# Mutating a helical minibinder against RhgT

The target, the rhamnogalacturonan acetylesterase RhgT from Bacillota, or possibly one domain of it: MNIYLAGDSIVQNYTEEEFIAGWGQFLPRFFKSDVNVFNYAKGGRSSRLFINEGRFEEIDRHIQSGDYLFIEFCHNDDDSKDYKSMFNRQTPLGVPDESGRFPVIAGVKMLKNYIPPEYIEDLNNDDSITDKQAVLNSVLAINQSYPYDTYYPYSKDASMGSYKWFIKQFIDMARKHDAVPVLVTAPARTFFNDDGTIMDAPGCHGGNNFSYIRAMRQIGEETGTPVLDLFSYSVELFEKIGHDNIHRYTSIKKGINKGKWPDDFLKELAKPETVSENTHFNKDGAMLITEGLVELILKSKNPQLCELQSSLLHNVL

The starting binder, 66 residues long: MSLLEEVIILNLDVYVKFRKVGRKLLKIGSPEAKKALFKLAEKYKEVNKEFSELIEIVKEIIKKSK

Here is the predicted structure of the unmutated complex.
Amino acid sequence: MNIYLAGDSIVQNYTEEEFIAGWGQFLPRFFKSDVNVFNYAKGGRSSRLFINEGRFEEIDRHIQSGDYLFIEFCHNDDDSKDYKSMFNRQTPLGVPDESGRFPVIAGVKMLKNYIPPEYIEDLNNDDSITDKQAVLNSVLAINQSYPYDTYYPYSKDASMGSYKWFIKQFIDMARKHDAVPVLVTAPARTFFNDDGTIMDAPGCHGGNNFSYIRAMRQIGEETGTPVLDLFSYSVELFEKIGHDNIHRYTSIKKGINKGKWPDDFLKELAKPETVSENTHFNKDGAMLITEGLVELILKSKNPQLCELQSSLLHNVL
Amino acid sequence: MSLLEEVIILNLDVYVKFRKVGRKLLKIGSPEAKKALFKLAEKYKEVNKEFSELIEIVKEIIKKSK
Repeated sequence: MNIYLAGDSIVQNYTEEEFIAGWGQFLPRFFKSDVNVFNYAKGGRSSRLFINEGRFEEIDRHIQSGDYLFIEFCHNDDDSKDYKSMFNRQTPLGVPDESGRFPVIAGVKMLKNYIPPEYIEDLNNDDSITDKQAVLNSVLAINQSYPYDTYYPYSKDASMGSYKWFIKQFIDMARKHDAVPVLVTAPARTFFNDDGTIMDAPGCHGGNNFSYIRAMRQIGEETGTPVLDLFSYSVELFEKIGHDNIHRYTSIKKGINKGKWPDDFLKELAKPETVSENTHFNKDGAMLITEGLVELILKSKNPQLCELQSSLLHNVL
Repeated sequence: MSLLEEVIILNLDVYVKFRKVGRKLLKIGSPEAKKALFKLAEKYKEVNKEFSELIEIVKEIIKKSK
């Protein structure tokens, strides 16, 4: 049995020398020696970018009957304030129906020289951008790196593809091979409200009651796909650890781990916390999250996970 | 977690505690609170310098252990 991981920086393998760690790098420790974990996760990837850059196809060429595909995407699919990230990775939800269900809108392939007209319009109307042509050249250069003649572009209204449709592509790909798709809701970003609860906003879980997390749960339910709700697990964990202690489990901003701390303490007091990171984990944090994921696997009553449960080491927790 | 990572996280823990006290003093905003805030900032500079030196010593210990 092989386990394939599709995801982002939360899942990625990192080196021993790096303070950042992903839950995918510790996952093999919990399985029997005949289980192989192939981690295709890469920092900065959304579901749409993972497809456009050819990582999806790499899994599609190798995954086989009886294998598992773990799918974790949220934070890079979510709203972006940066035009480059918006273009290459943002994956909009679309407008929910009256019952709060987000749409499954099929992706549209375009030639690599295509730039959405609304992207050009928004860029041209933004006076804070001094070199608009440099931005356009940058995103076209990214398109040229893709291994295909076409790509799935960003569309603000999701008319050229919705988040749930892109997640569904991973589900359908696993099932095409008689492999088992498994949705993993992303662990919470560690931004806290004043009352100590985990924050929700556009660019931080989606806003509108954790809309990107809800969308993943919805496509799992609608397709009969197992969902390991690592988000809910992490919210409980992180709120228990608390805002004052969470830095013990998060990664540290580049440079701080080399002893280059802020010299002007008074200036730093007026700013948000600048030395800890709110998205990525250190080794201790990633291990706690991995243990949470394994607990969710152990406790699942979904019959699709029976062989996965049997492949765990005895007394792993 | 390595010894180096543990020392860096300890320094971060100290910074977070200094920041918490500093933000409380900012909220008070009295002349006395501003004086205390200035003293706190001077103390943080001293502590941060000592942690930076400690981190360099720990890097050297790890280098000799390989």

Binder helix 1 runs from the target's Phe19 and Lys283, past His247 and Trp261, to the backbone around Lys271. Helix 2 helps cover the target's Phe265 and Leu269. Phe19 and all residues numbered above 200 are the target's; the rest are the binder's unless marked otherwise.

All structures and binding effects here are computed estimates, not measurements. Each step mutates the parent, the best design so far.

## Step 1: Y44F

Y44F is predicted to stabilize the complex and becomes the parent. On helix 2, Tyr44 packs against Phe265; Phe44 also reaches Pro262, Asp263 and Glu268, while Tyr15 gains a hydrogen bond to Glu268. Losing the hydroxyl probably lets the ring settle closer without burying a polar group.

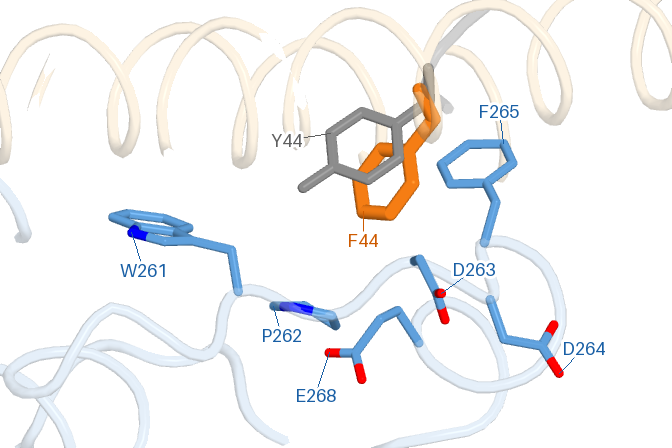
Y44F near target Pro262, Asp263, Phe265 and Glu268, with the old side chain gray, the new one orange and target residues blue. The close-ups each come from a single predicted structure, whose polar contacts are dashed; a bond that most other predictions lack is treated as absent in the text.

## Step 2: E5D + N11R

With E5D + N11R on helix 1, predicted affinity is essentially unchanged, so the parent stays. The shorter Asp5 keeps the Lys283 salt bridge and Phe19 contact, and Arg11 lies against Trp261 as Asn11 does. Tyr15 trades its hydrogen bond to Glu268 for one to the Pro262 backbone.

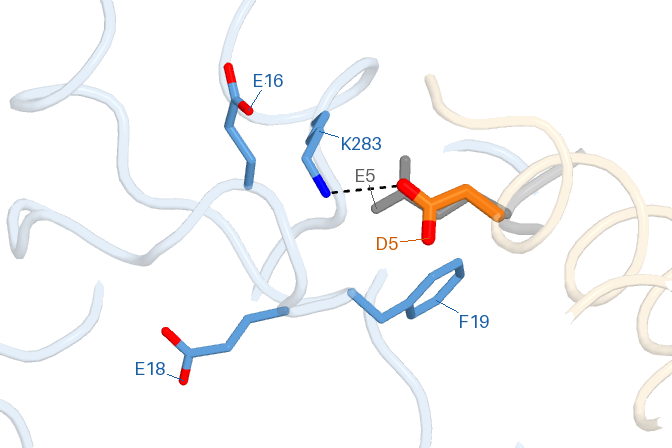
E5D near target Phe19 and Lys283.

## Step 3: E5R + I8A + K20P

The calculation strongly disfavors E5R + I8A + K20P, and no reliable binding pose emerges. Arg5 would face Lys283 with like charge, and Ala8 offers Phe19 less surface. Pro20 cannot form the Asp244 salt bridge and may kink helix 1. Any of these could be responsible.

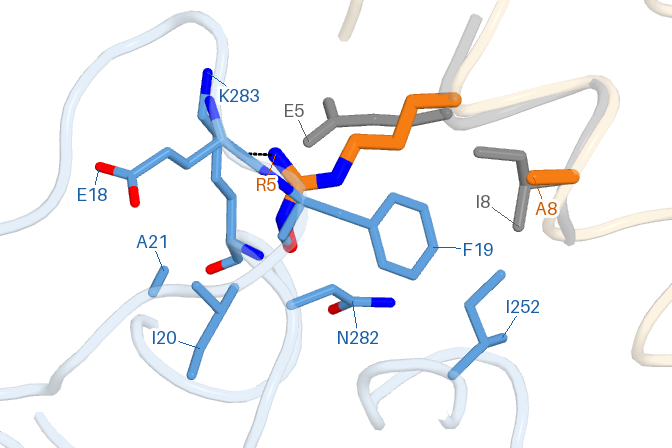
E5R and I8A near target Phe19, Ile252 and Lys283.

## Step 4: Y15V + R23V

Y15V + R23V is predicted to destabilize the complex severely, leaving its geometry uncertain. In the parent's helix 1, Tyr15 hydrogen-bonds to Glu268 and packs on Thr274 and Val275, while Arg23 bonds to the Lys271 backbone. Valine's short, nonpolar side chain can supply neither bond.

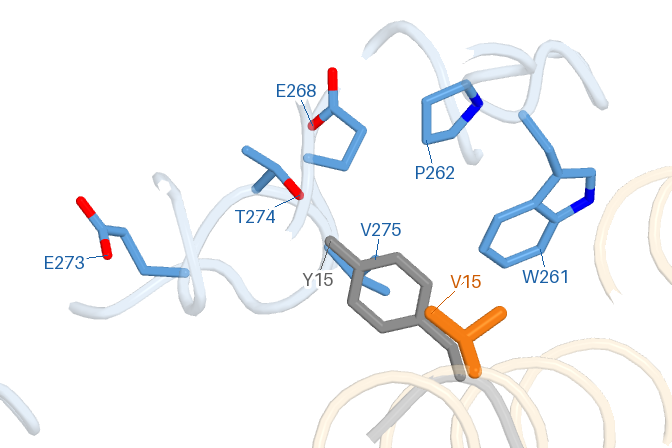
Y15V near target Glu268, Thr274 and Val275.

## Step 5: Y15W + F18I

Predicted affinity decreases with Y15W + F18I. Trp15 touches Phe265, Glu268 and Val275 but loses Thr274 and the hydrogen bond. Ile18, a turn along helix 1, still meets Phe265, without an aromatic face. The missing tyrosine hydroxyl may matter, though the two effects cannot be separated.

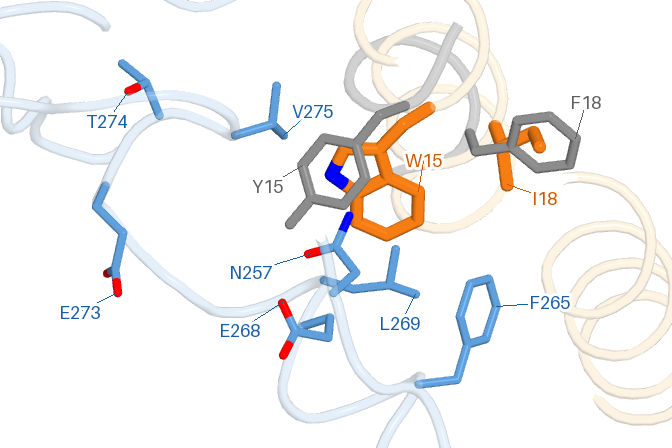
Y15W and F18I near target Phe265, Glu268 and Val275.

## Step 6: N11R

N11R alone is disfavored by the calculation. Arginine can stack on tryptophan, but Arg11 only preserves the existing Trp261 contact, while helix 2 loses contacts from Leu37 to Phe265, Phe44 to Glu268 and Ile55 to Trp261. Comparison with step 2 suggests that E5D offsets this cost.

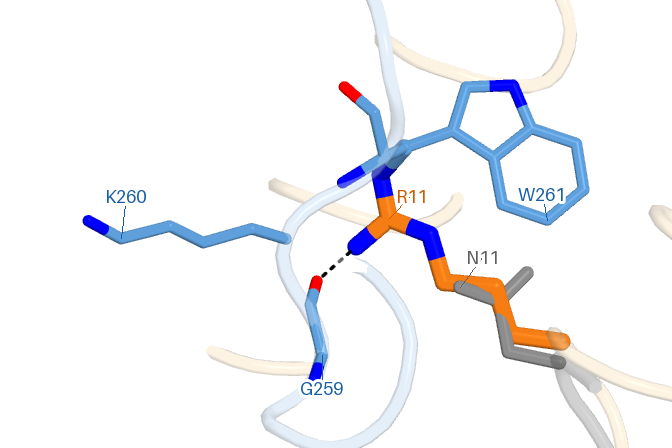
N11R near target Gly259, Lys260 and Trp261.

## Step 7: V16F + F44L

For V16F + F44L, predicted affinity decreases sharply, and the binder cannot be placed with confidence. Phe16 may crowd His247, where valine sits on helix 1. Leu44 lacks the flat ring that spans Pro262, Asp263, Phe265 and Glu268 in the parent.

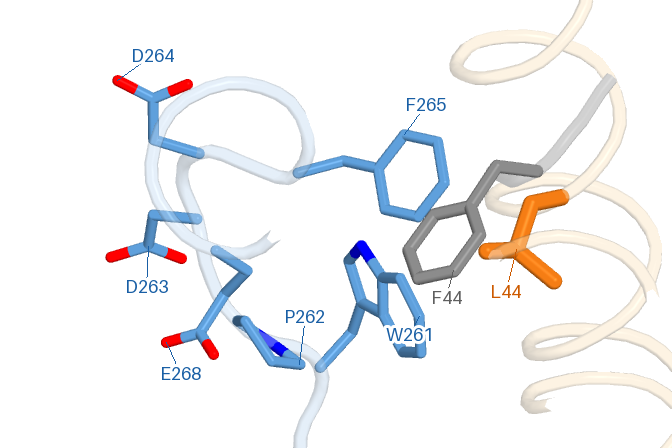
F44L near target Pro262, Asp263, Phe265 and Glu268.

## Step 8: L40R + F44L

L40R + F44L is also heavily disfavored by the calculation, with no dependable pose. Both helix 2 residues cover Phe265 in the parent, and Arg40 would bring charge into that nonpolar contact. F44L is common to this step and the previous one, which makes it suspect without isolating it.

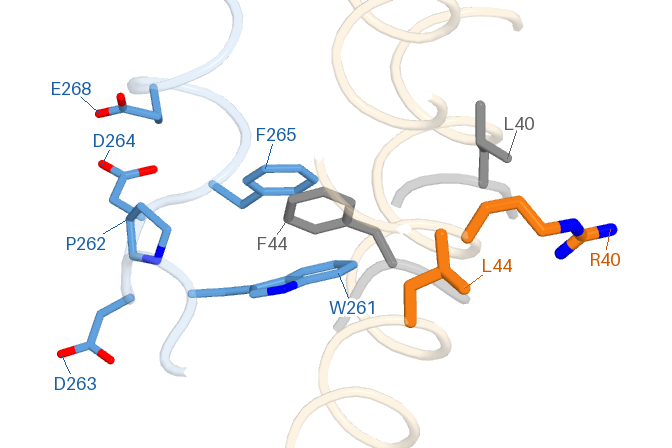
L40R and F44L near target Pro262, Phe265 and Glu268.

## Step 9: R19I

R19I is predicted to destabilize the complex. From helix 1, Arg19 hydrogen-bonds to the backbone of Glu268 and Lys271. Ile19 instead packs on Phe265, Glu268 and Leu269, and in this parent the nonpolar contact apparently does not repay the lost bonds.

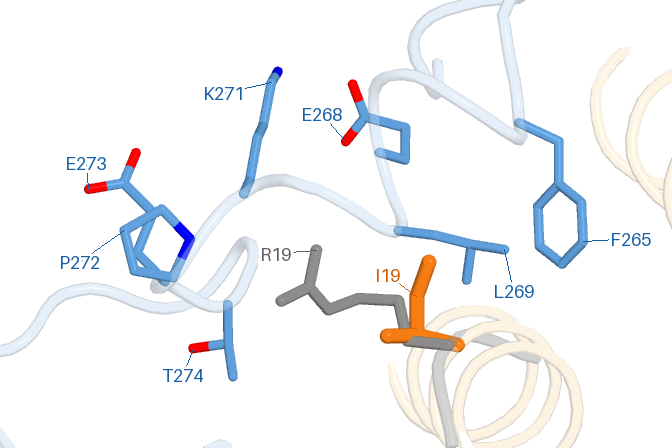
R19I near target Phe265, Glu268, Leu269 and Lys271.

## Step 10: N11R + F38Q

The calculation favors N11R + F38Q, and both mutations carry forward. Arg11 again rests on Trp261, and Lys45 picks up Asp263. Since N11R alone is disfavored in the same parent, F38Q appears to make the difference. Yet neither Phe38 nor Gln38, on helix 2, touches the target steadily, so the contacts offer no clear explanation.

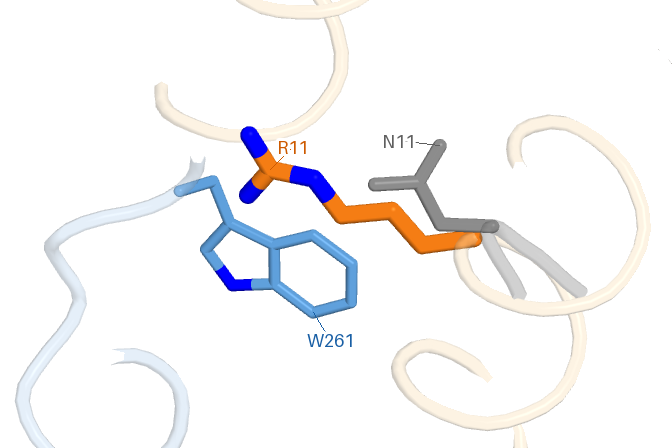
N11R beside target Trp261.

## Step 11: E5D + R19I + L37I

Predicted affinity increases with E5D + R19I + L37I, giving a new parent. Asp5 retains the Lys283 salt bridge, and Met1 now touches that lysine too. Ile19 again exchanges backbone hydrogen bonds for packing around Phe265. On helix 2, Ile37 only grazes Phe265 and Leu266, where Leu37 packs.

No single mutation can take the credit. Set against step 9, the result suggests that the value of Ile19 depends on its surroundings.

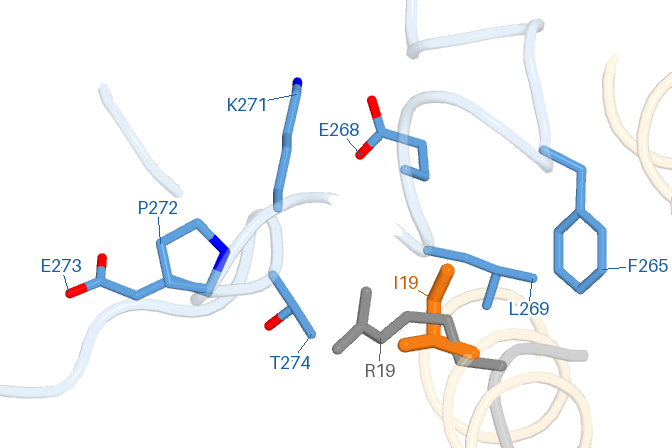
R19I near target Phe265, Glu268 and Leu269.

## Step 12: R23D + A41L

R23D + A41L is predicted to destabilize the complex greatly, and no trustworthy pose remains. Asp23 cannot donate arginine's hydrogen bond to the Lys271 backbone. On helix 2, Ala41 sits against Phe265, where leucine may be too bulky.

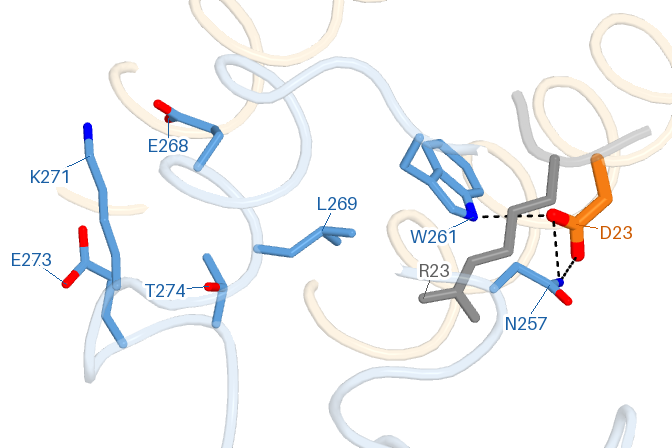
R23D near target Glu268, Leu269 and Lys271.

## Step 13: D5I + Y15T + G22V

Predicted affinity decreases steeply with D5I + Y15T + G22V, and the docking becomes uncertain. Ile5 cannot pair with Lys283, and Thr15 is probably too short to reach Glu268. Val22 adds bulk where glycine skims Phe265 and Leu269. All three are also β-branched, which may strain helix 1.

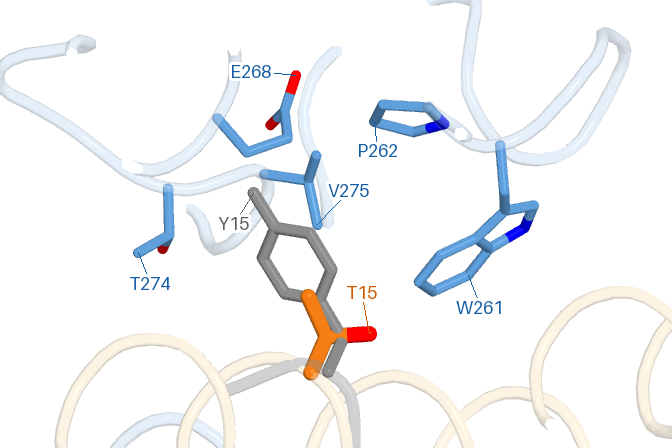
Y15T laid onto the parent's pose, near target Trp261, Glu268, Thr274 and Val275.

## Step 14: V16L + L26K

V16L + L26K is favored by the calculation and is kept. Leu16 holds His247 and extends to Thr274, whereas Lys26, further along helix 1, only brushes Leu269, on which Leu26 packs. Arg23 adds a hydrogen bond to the Pro272 backbone. Leucine may fill its space better while lysine suits an exposed edge, but neither is tested alone.

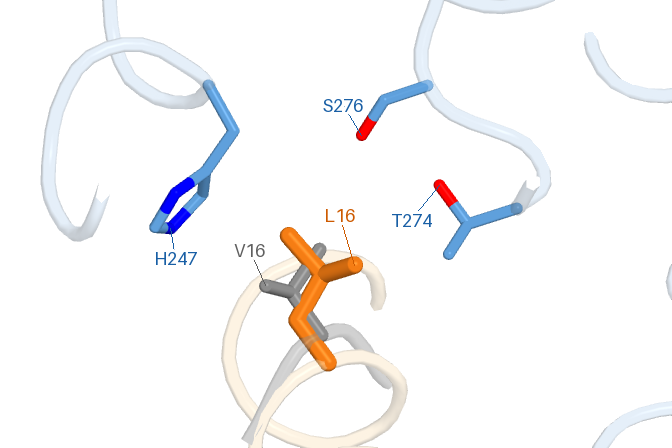
V16L near target His247, Thr274 and Ser276.

## The final design and what the target wants

Step 14 gives the best design overall: MSLLDEVIILRLDVYLKFIKVGRKLKKIGSPEAKKAIQKLAEKFKEVNKEFSELIEIVKEIIKKSK

It carries E5D + N11R + V16L + R19I + L26K + L37I + F38Q + Y44F. Its interface is modelled with confidence, and its predicted affinity is far above that of the start.

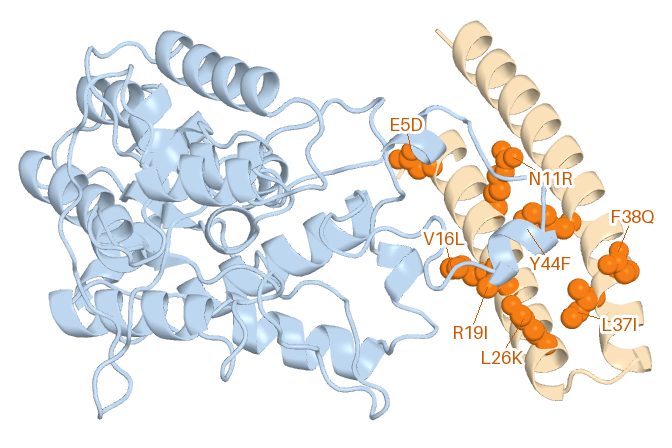
The final complex, target pale blue and binder pale orange, with side chains that differ from the start as orange spheres.

The predictions favor nonpolar cover for Phe265, supplied by Phe18, Ile19, Leu40, Ala41 and Phe44, with phenylalanine preferred to tyrosine at 44. Aliphatic side chains at 8 and 9 meet Phe19, and leucines at 12 and 16 meet His247.

Around this packing, the favored designs keep an acid at 5 for Lys283, Asp13 for His247, Tyr15 for Glu268, Lys20 for Asp244 and Arg23 for the Lys271 backbone. Arg11 and Ile19 are favored only alongside other mutations.

The calculation argues against losing the acid at 5, replacing Tyr15 or Arg23, putting proline in helix 1, and placing Arg40, Leu41 or Leu44 against Phe265. These warnings all come from combined mutations, so each one individually remains an inference.